The target was a cell wall elongation regulator TseB-like domain-containing protein from Paenibacillus, possibly a single domain of it. Its site spanned a helix, several strands and their adjoining loops, including the C-terminal tail.

Target sequence: MLRKGIWIGLFVLLTTGFLVNRFYVSVQTDYWQTNTKAVQTALASTNLGQAERVEAFHGSRSYQIIYGKDKQGSGMVVWVPIKEDKSEPAAQELHVEMTDGAVTEEAITSALLQKNPKLDIMRVNAGEYKNEYVWEVFYKDENDRHYYDYYNFRTGSYIDTFKLSLQ

Starting 65-residue minibinder: EKEIYYYYFIFLYNFFKPILKIMKKINKKIYKKLKKIFKKILLKIIEEGGISGPEAIQFKKFLDD

Predicted starting complex, target first:
């Protein structure tokens, strides 16, 4: 009599738990494997000598972005495309920027803080926006409104601002 | 750390998206409650995680529907 309700409740709980676990494991496995492959591809296809940090970025296309040093010890950043078919990208599909030839994070954040000293700069990272390679700056103002700013990675030229209005 | 927050964001988005679509058709009152709770949770994840602007825009578009 209560058994149908108990069985239905148990089935829903078990199914939900199974789906959560399968999703979590699947996502973890894919990202760890992709990071390793991206570093190997960049080491083989570019002058990258040492990968120091790898971060995924999902813009118009998805990338593993590798921050590191070239074989001469100079700072560099590599955009490694994550292809939808999971195939390894060809060498010409990778994008490289030397940090010595690019605007600094500090220059971008200083310009923002000069305009409004009350901004809370939460993150600055390399990325891709509308098929341009960019600095992405995530920040909030004094009213807890959140913004994403985009600047050309090399020149620091302003591209766009997106206001994230979730409150 | 930040990769963990990204996984939580993707999981919650993909888990709740079909549920919200179904509830929108069945009961708009429950849909609005679930949407409000989901919005609050994901805002916290966006603030603490390394969620890109294009990803946050996709989430915002979904919630505005």

All structures and binding outcomes here were predicted, with no affinity measurements behind them. Each mutant of the binder was made from, and compared with, the best design so far, called the reference.

The first mutant was Glu1Ser + Ile57Arg. Glu1 had no steady target contact, while Ile57, in helix 3, lay against target Phe162. The pair was expected to help and became the reference. Ser1 touched target Tyr31, and Arg57 kept the Phe162 contact while hydrogen bonding to target Tyr129. Arginine's long stem and polar tip may have suited these aromatic neighbours, though either substitution could have been responsible.

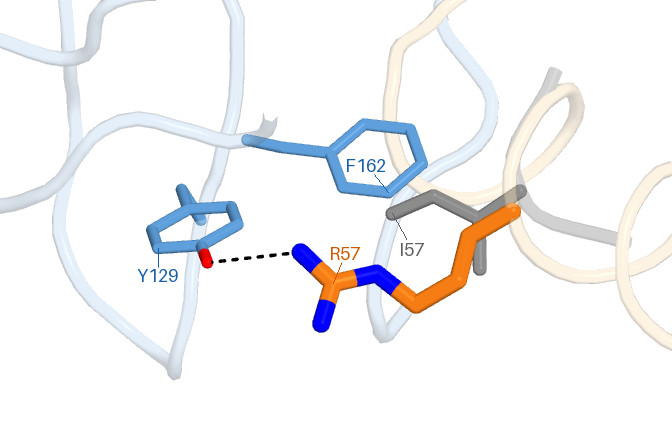
Ile57Arg beside target Tyr129 and Phe162, with the old side chain gray, the new one orange and target residues blue. Each close-up shows one of several predicted models, with close polar atoms joined by dashes; the text goes by what most predictions agree on, which may be fewer bonds.

Glu3Gly + Tyr7Arg altered helix 1, where Glu3 touched target Tyr31 and Ala56, and Tyr7 met target Phe23 and Val27. Little change was expected, so the reference stayed. Gly3 only grazed Ala56, while Arg7 kept Val27 and formed a salt bridge with target Asp30. The charge pair may have offset the lost packing.

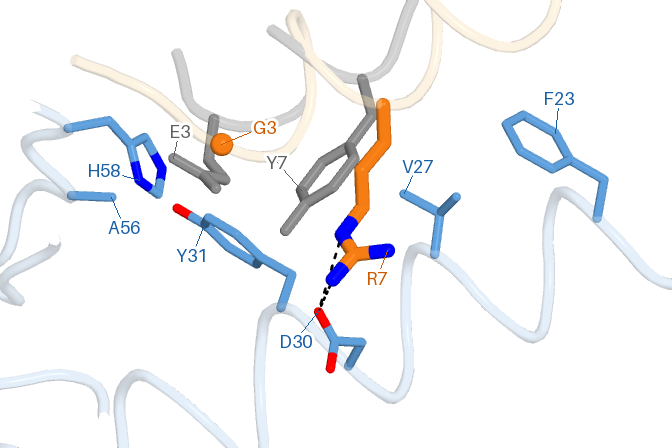
Tyr7Arg and Glu3Gly near target Phe23, Val27, Asp30, Tyr31 and Ala56.

Tyr7Pro + Gly53Pro + Arg57Ile replaced that same tyrosine, the arginine bonded to target Tyr129, and a helix 3 glycine whose backbone bonded to target Glu136 and Tyr150. The combination was expected to hurt greatly and was dropped. No reliable binding arrangement emerged, leaving no contacts to interpret. Proline's rigid ring and missing amide hydrogen might have disrupted either helix.

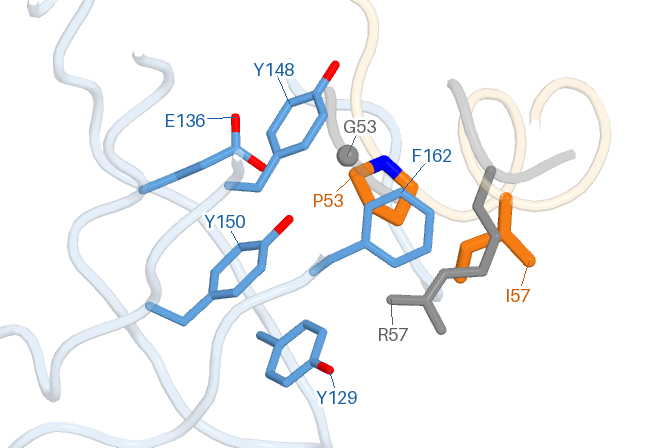
Gly53Pro and Arg57Ile with target Tyr129, Glu136, Tyr150 and Phe162.

In Pro54Tyr + Lys60Gln, both in helix 3, the proline had touched target Gly59, and the lysine had lain along target Phe162 and Leu164 through Leu166. Expected to help, both substitutions were carried forward. Tyr54 reached target Ser60 as well as Gly59, and Gln60 bonded to the backbone of target Ser165. These additions may have outweighed the losses, which included hydrogen bonds to target Tyr129 and Tyr150.

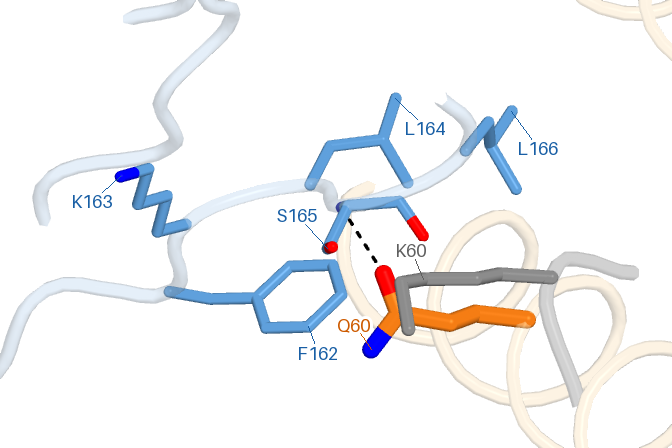
Lys60Gln alongside target Phe162 through Leu166.

Glu55Leu changed a helix 3 residue resting against target His58. This single substitution was expected to help, and it joined the reference. Leu55 hardly reached His58, so the contacts did not explain the gain. Removing a charge near the interface or stabilizing the helix were possible reasons.

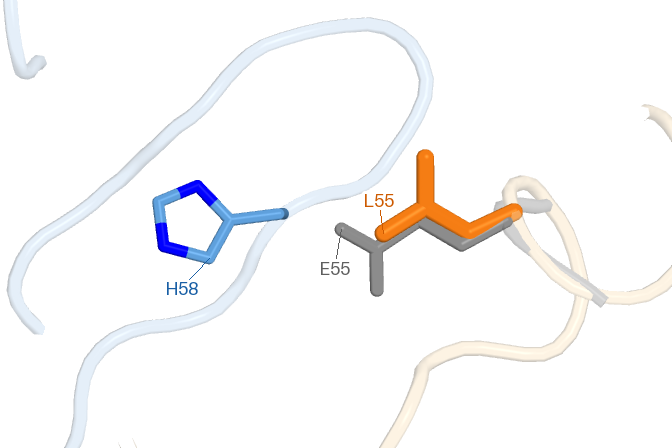
Glu55Leu next to target His58.

Ser1Glu + Tyr54Pro restored two starting residues, where serine had touched target Tyr31 and tyrosine had covered target Gly59 and Ser60. Together they were expected to hurt, and neither was kept. Glu1 only brushed Tyr31, and Pro54 met Gly59 alone. Reduced coverage at either spot could have accounted for the decline.

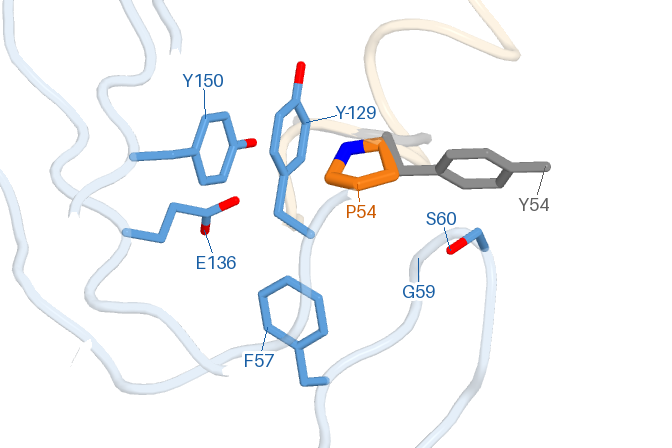
Tyr54Pro by target Phe57, Gly59 and Ser60.

Tyr7Pro + Tyr54Pro exchanged the tyrosine at target Gly59 and Ser60 along with Tyr7, which now touched target Val27 and bonded to target Asp30. The reference stood, as this mutant was expected to hurt. Pro7 retained Val27 but lost the hydrogen bond, and Pro54 again missed Ser60. The recurrence suggested a preference for tyrosine at binder position 54, although no mutant isolated it.

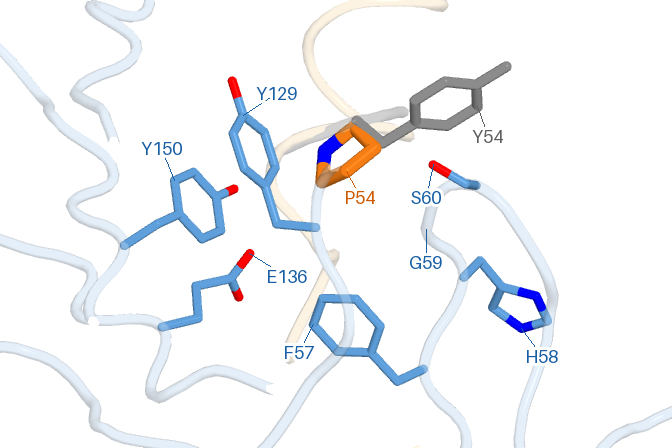
Tyr54Pro with the target stretch from Phe57 to Ser60.

Ile46Trp fell in helix 2, where isoleucine sat against target Phe138 and Leu164 and bonded through its backbone to target Arg123. It was expected to hurt badly and was set aside. Trp46 added contacts with target Leu166 and Tyr148, but the backbone bonds from binder positions 46 and 47 to Arg123 disappeared. The bulky ring probably displaced this end of the helix.

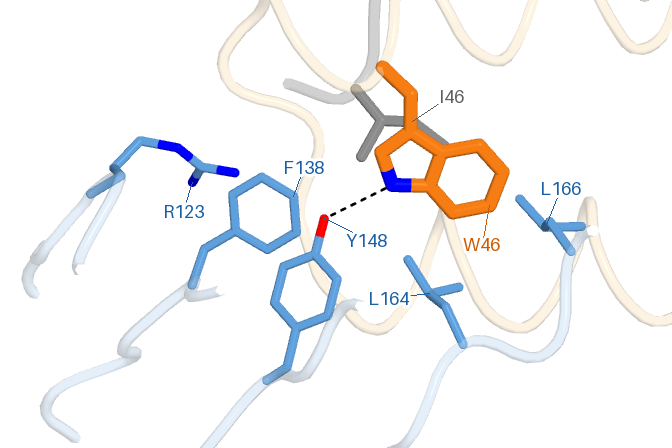
Ile46Trp among target Arg123, Phe138, Tyr148, Leu164 and Leu166.

Tyr6His + Ser52Ile involved two neighbours of target His58: Tyr6 leaned on it from helix 1, while Ser52, in the loop before helix 3, bonded to its backbone and touched target Phe57. This pair, expected to hurt severely, was discarded. The binder shifted, His6 left His58, and Ile52 made contact without the hydrogen bond. Losing the serine hydroxyl or the larger aromatic ring may have loosened the arrangement.

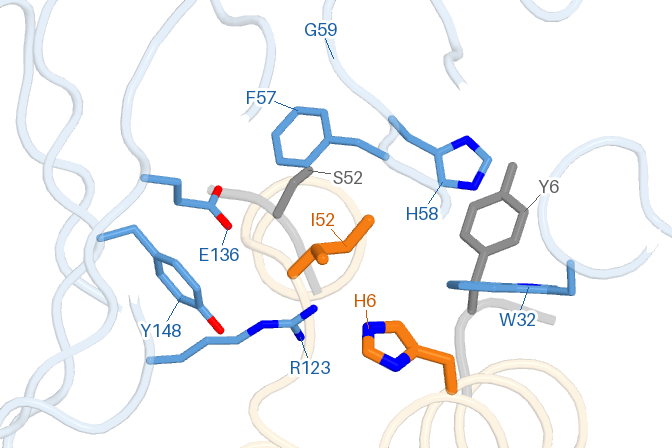
Ser52Ile and Tyr6His around target Phe57, His58 and Arg123.

Phe59Val replaced a helix 3 ring that touched target Leu166. The substitution was expected to help and entered the reference. Val59 had no steady target contact in this model, leaving the benefit unexplained by the interface.

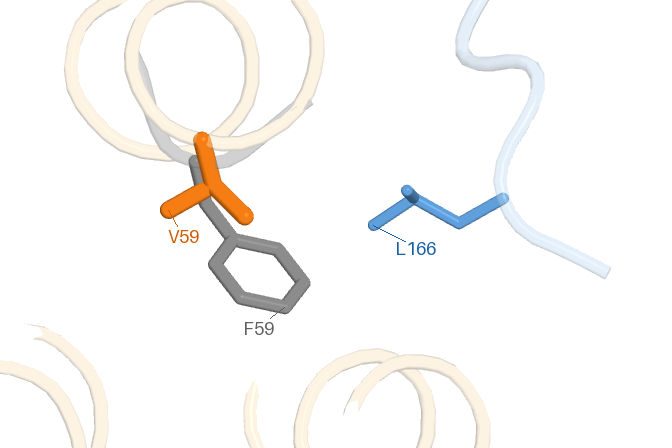
Phe59Val near target Leu166.

Lys39Thr changed a helix 2 residue that only skimmed target Leu166 and Gln167. It was expected neither to help nor to hurt, and lysine stayed. Thr39 settled against Leu166, suggesting that closer packing at this edge mattered little.

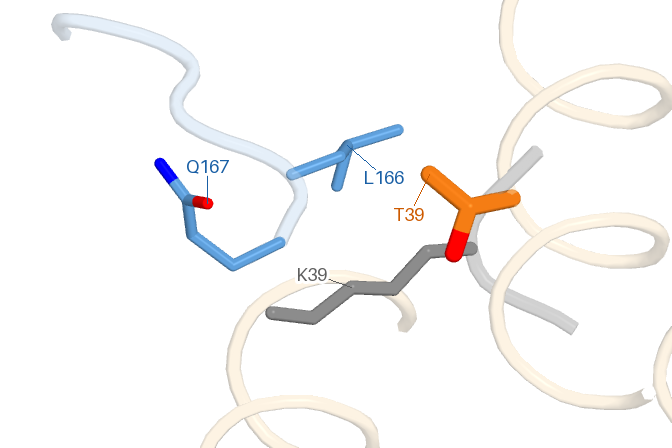
Lys39Thr beside target Leu166 and Gln167.

Tyr6Leu + Tyr8His exchanged helix 1 tyrosines that contacted target His58 and Phe23, respectively. The mutant was expected to hurt and went no further. Leu6 had no steady partner, while His8 touched target Val20 and Tyr24 and bonded to the Val20 backbone. As with His6 earlier, losing the ring contact with His58 was a plausible cost, though not one tested alone.

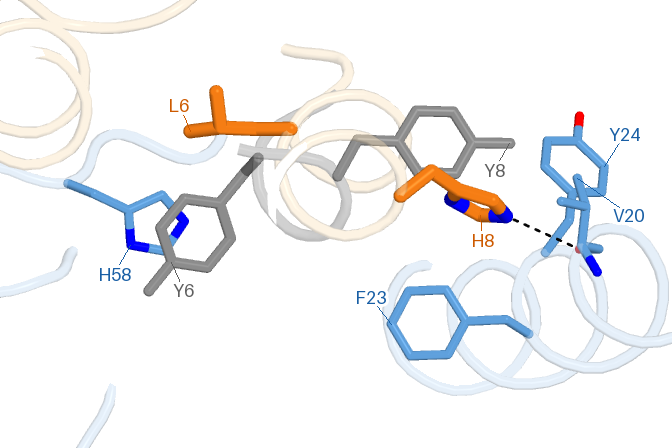
Tyr8His and Tyr6Leu with target Val20, Phe23, Tyr24 and His58.

For Glu3Asp + Ile46Leu, the glutamate had touched target Tyr31 and bonded to target His58, and the isoleucine had nestled against target Phe138 and Leu164. These conservative changes were expected to hurt, so the reference remained. Asp3 bonded to the backbone of target Ala56 instead. Leu46 kept its backbone bond to target Arg123 but lost both nonpolar contacts. Taken with Trp46, this suggested that shape mattered here beyond hydrophobicity, although Asp3 may have contributed.

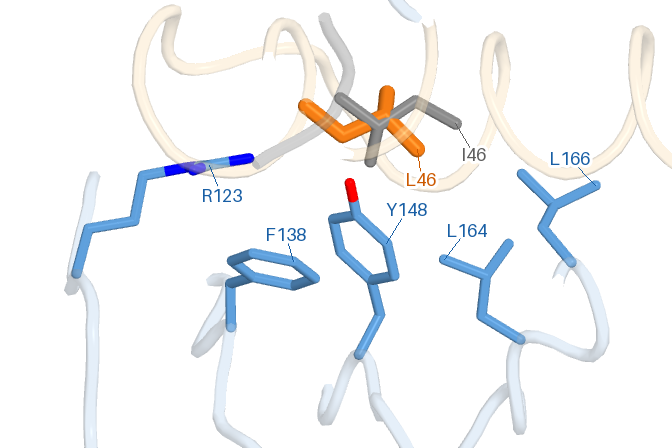
Ile46Leu among target Arg123, Phe138 and Leu164.

Glu47Ile + Gly50Ser + Gly53Leu spanned the turn between helices 2 and 3. Glu47 had touched target Met122 and Phe138 and bonded to target His146 and Arg123, Gly50 had grazed Arg123, and Gly53 had bonded to target Glu136. The trio was expected to hurt greatly and was not retained. Ile47 merely touched His146, Ser50 met Arg123 and Phe138, and Leu53 lay against target Tyr148, Tyr150 and Phe162 without the Glu136 bond. Added bulk apparently could not replace the hydrogen bonds.

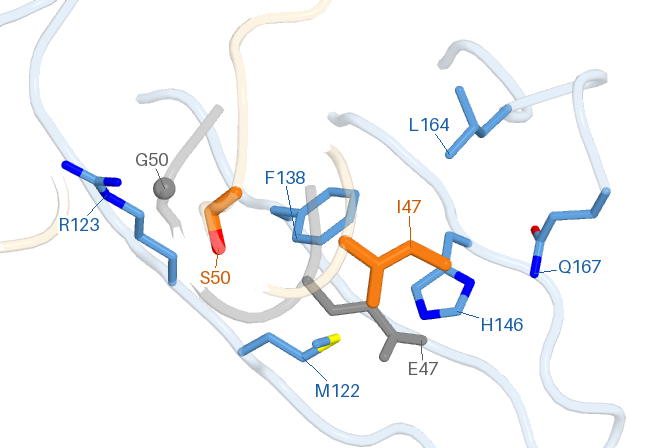
Glu47Ile and Gly50Ser near target Met122, Arg123, Phe138 and His146.

Tyr8Leu + Ile26Lys + Leu42Met changed helices 1 and 2. Of the old residues, only Tyr8 had a steady partner, target Phe23. The set was expected to help, and all three were adopted. None of the new residues held a target contact, although binder Ala56 and Val59 now reached target Leu164 and Leu166, respectively. An indirect effect through the binder's fold was possible.

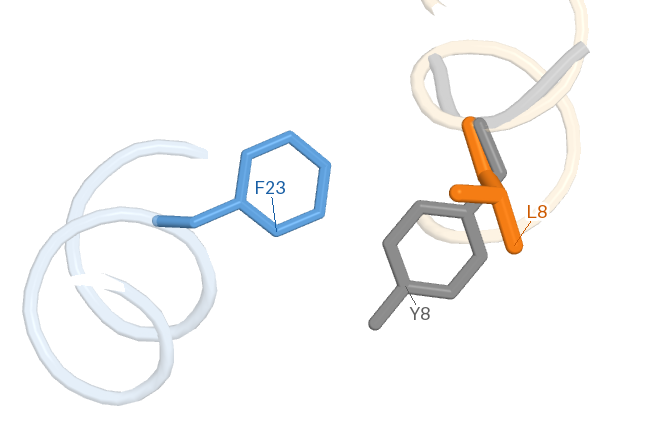
Tyr8Leu beside target Phe23.

Arg57Trp replaced the helix 3 arginine, which in this reference simply rested on target Phe162. The expected effect was about neutral, and arginine was retained. Trp57 also met Phe162, and binder Gly53 regained its bond to target Tyr150. Either large side chain seemed able to cover the phenylalanine.

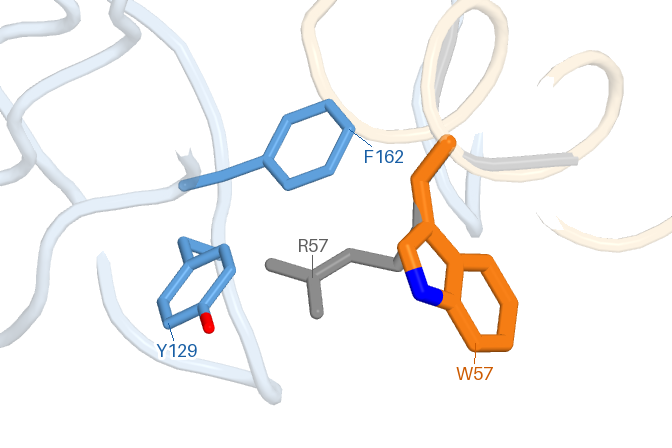
Arg57Trp with target Tyr129 and Phe162.

The best design overall carried Glu1Ser + Tyr8Leu + Ile26Lys + Leu42Met + Pro54Tyr + Glu55Leu + Ile57Arg + Phe59Val + Lys60Gln. Together these were expected to help greatly relative to the start, and the interface was predicted with confidence.

Final sequence: SKEIYYYLFIFLYNFFKPILKIMKKKNKKIYKKLKKIFKKIMLKIIEEGGISGYLARQVQKFLDD

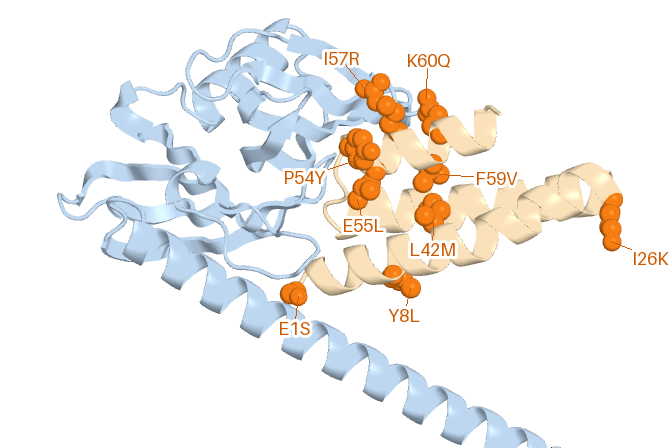
The whole final complex, with the target pale blue, the binder pale orange and side chains that differ from the start as orange spheres.

Against this target, the predictions favored a closely fitted turn between binder helices 2 and 3. It placed Ile46 against target Phe138 and Leu164, polar Glu47 at target His146, and small, polar Ser52 at the target His58 backbone. Backbone groups of binder residues 46, 47, 51 and 53 held target Arg123, Tyr148 and Glu136. On the flanks, the preferred designs had aromatic Tyr6 and long, polar Glu3 at target His58, Tyr54 over the target Gly59 loop, a large residue 57 on target Phe162, and Gln60 bonded to target Ser165. Several of these preferences rested on combined substitutions, whereas leucine at 55 and valine at 59 were each favored alone.

The predictions disfavored tryptophan at binder position 46, and combinations that reshaped Ile46, replaced Tyr6, Ser52 or Gly53, or put proline into the contacting helices. Extra contacts were not expected to help when they came with the loss of several hydrogen bonds at the turn.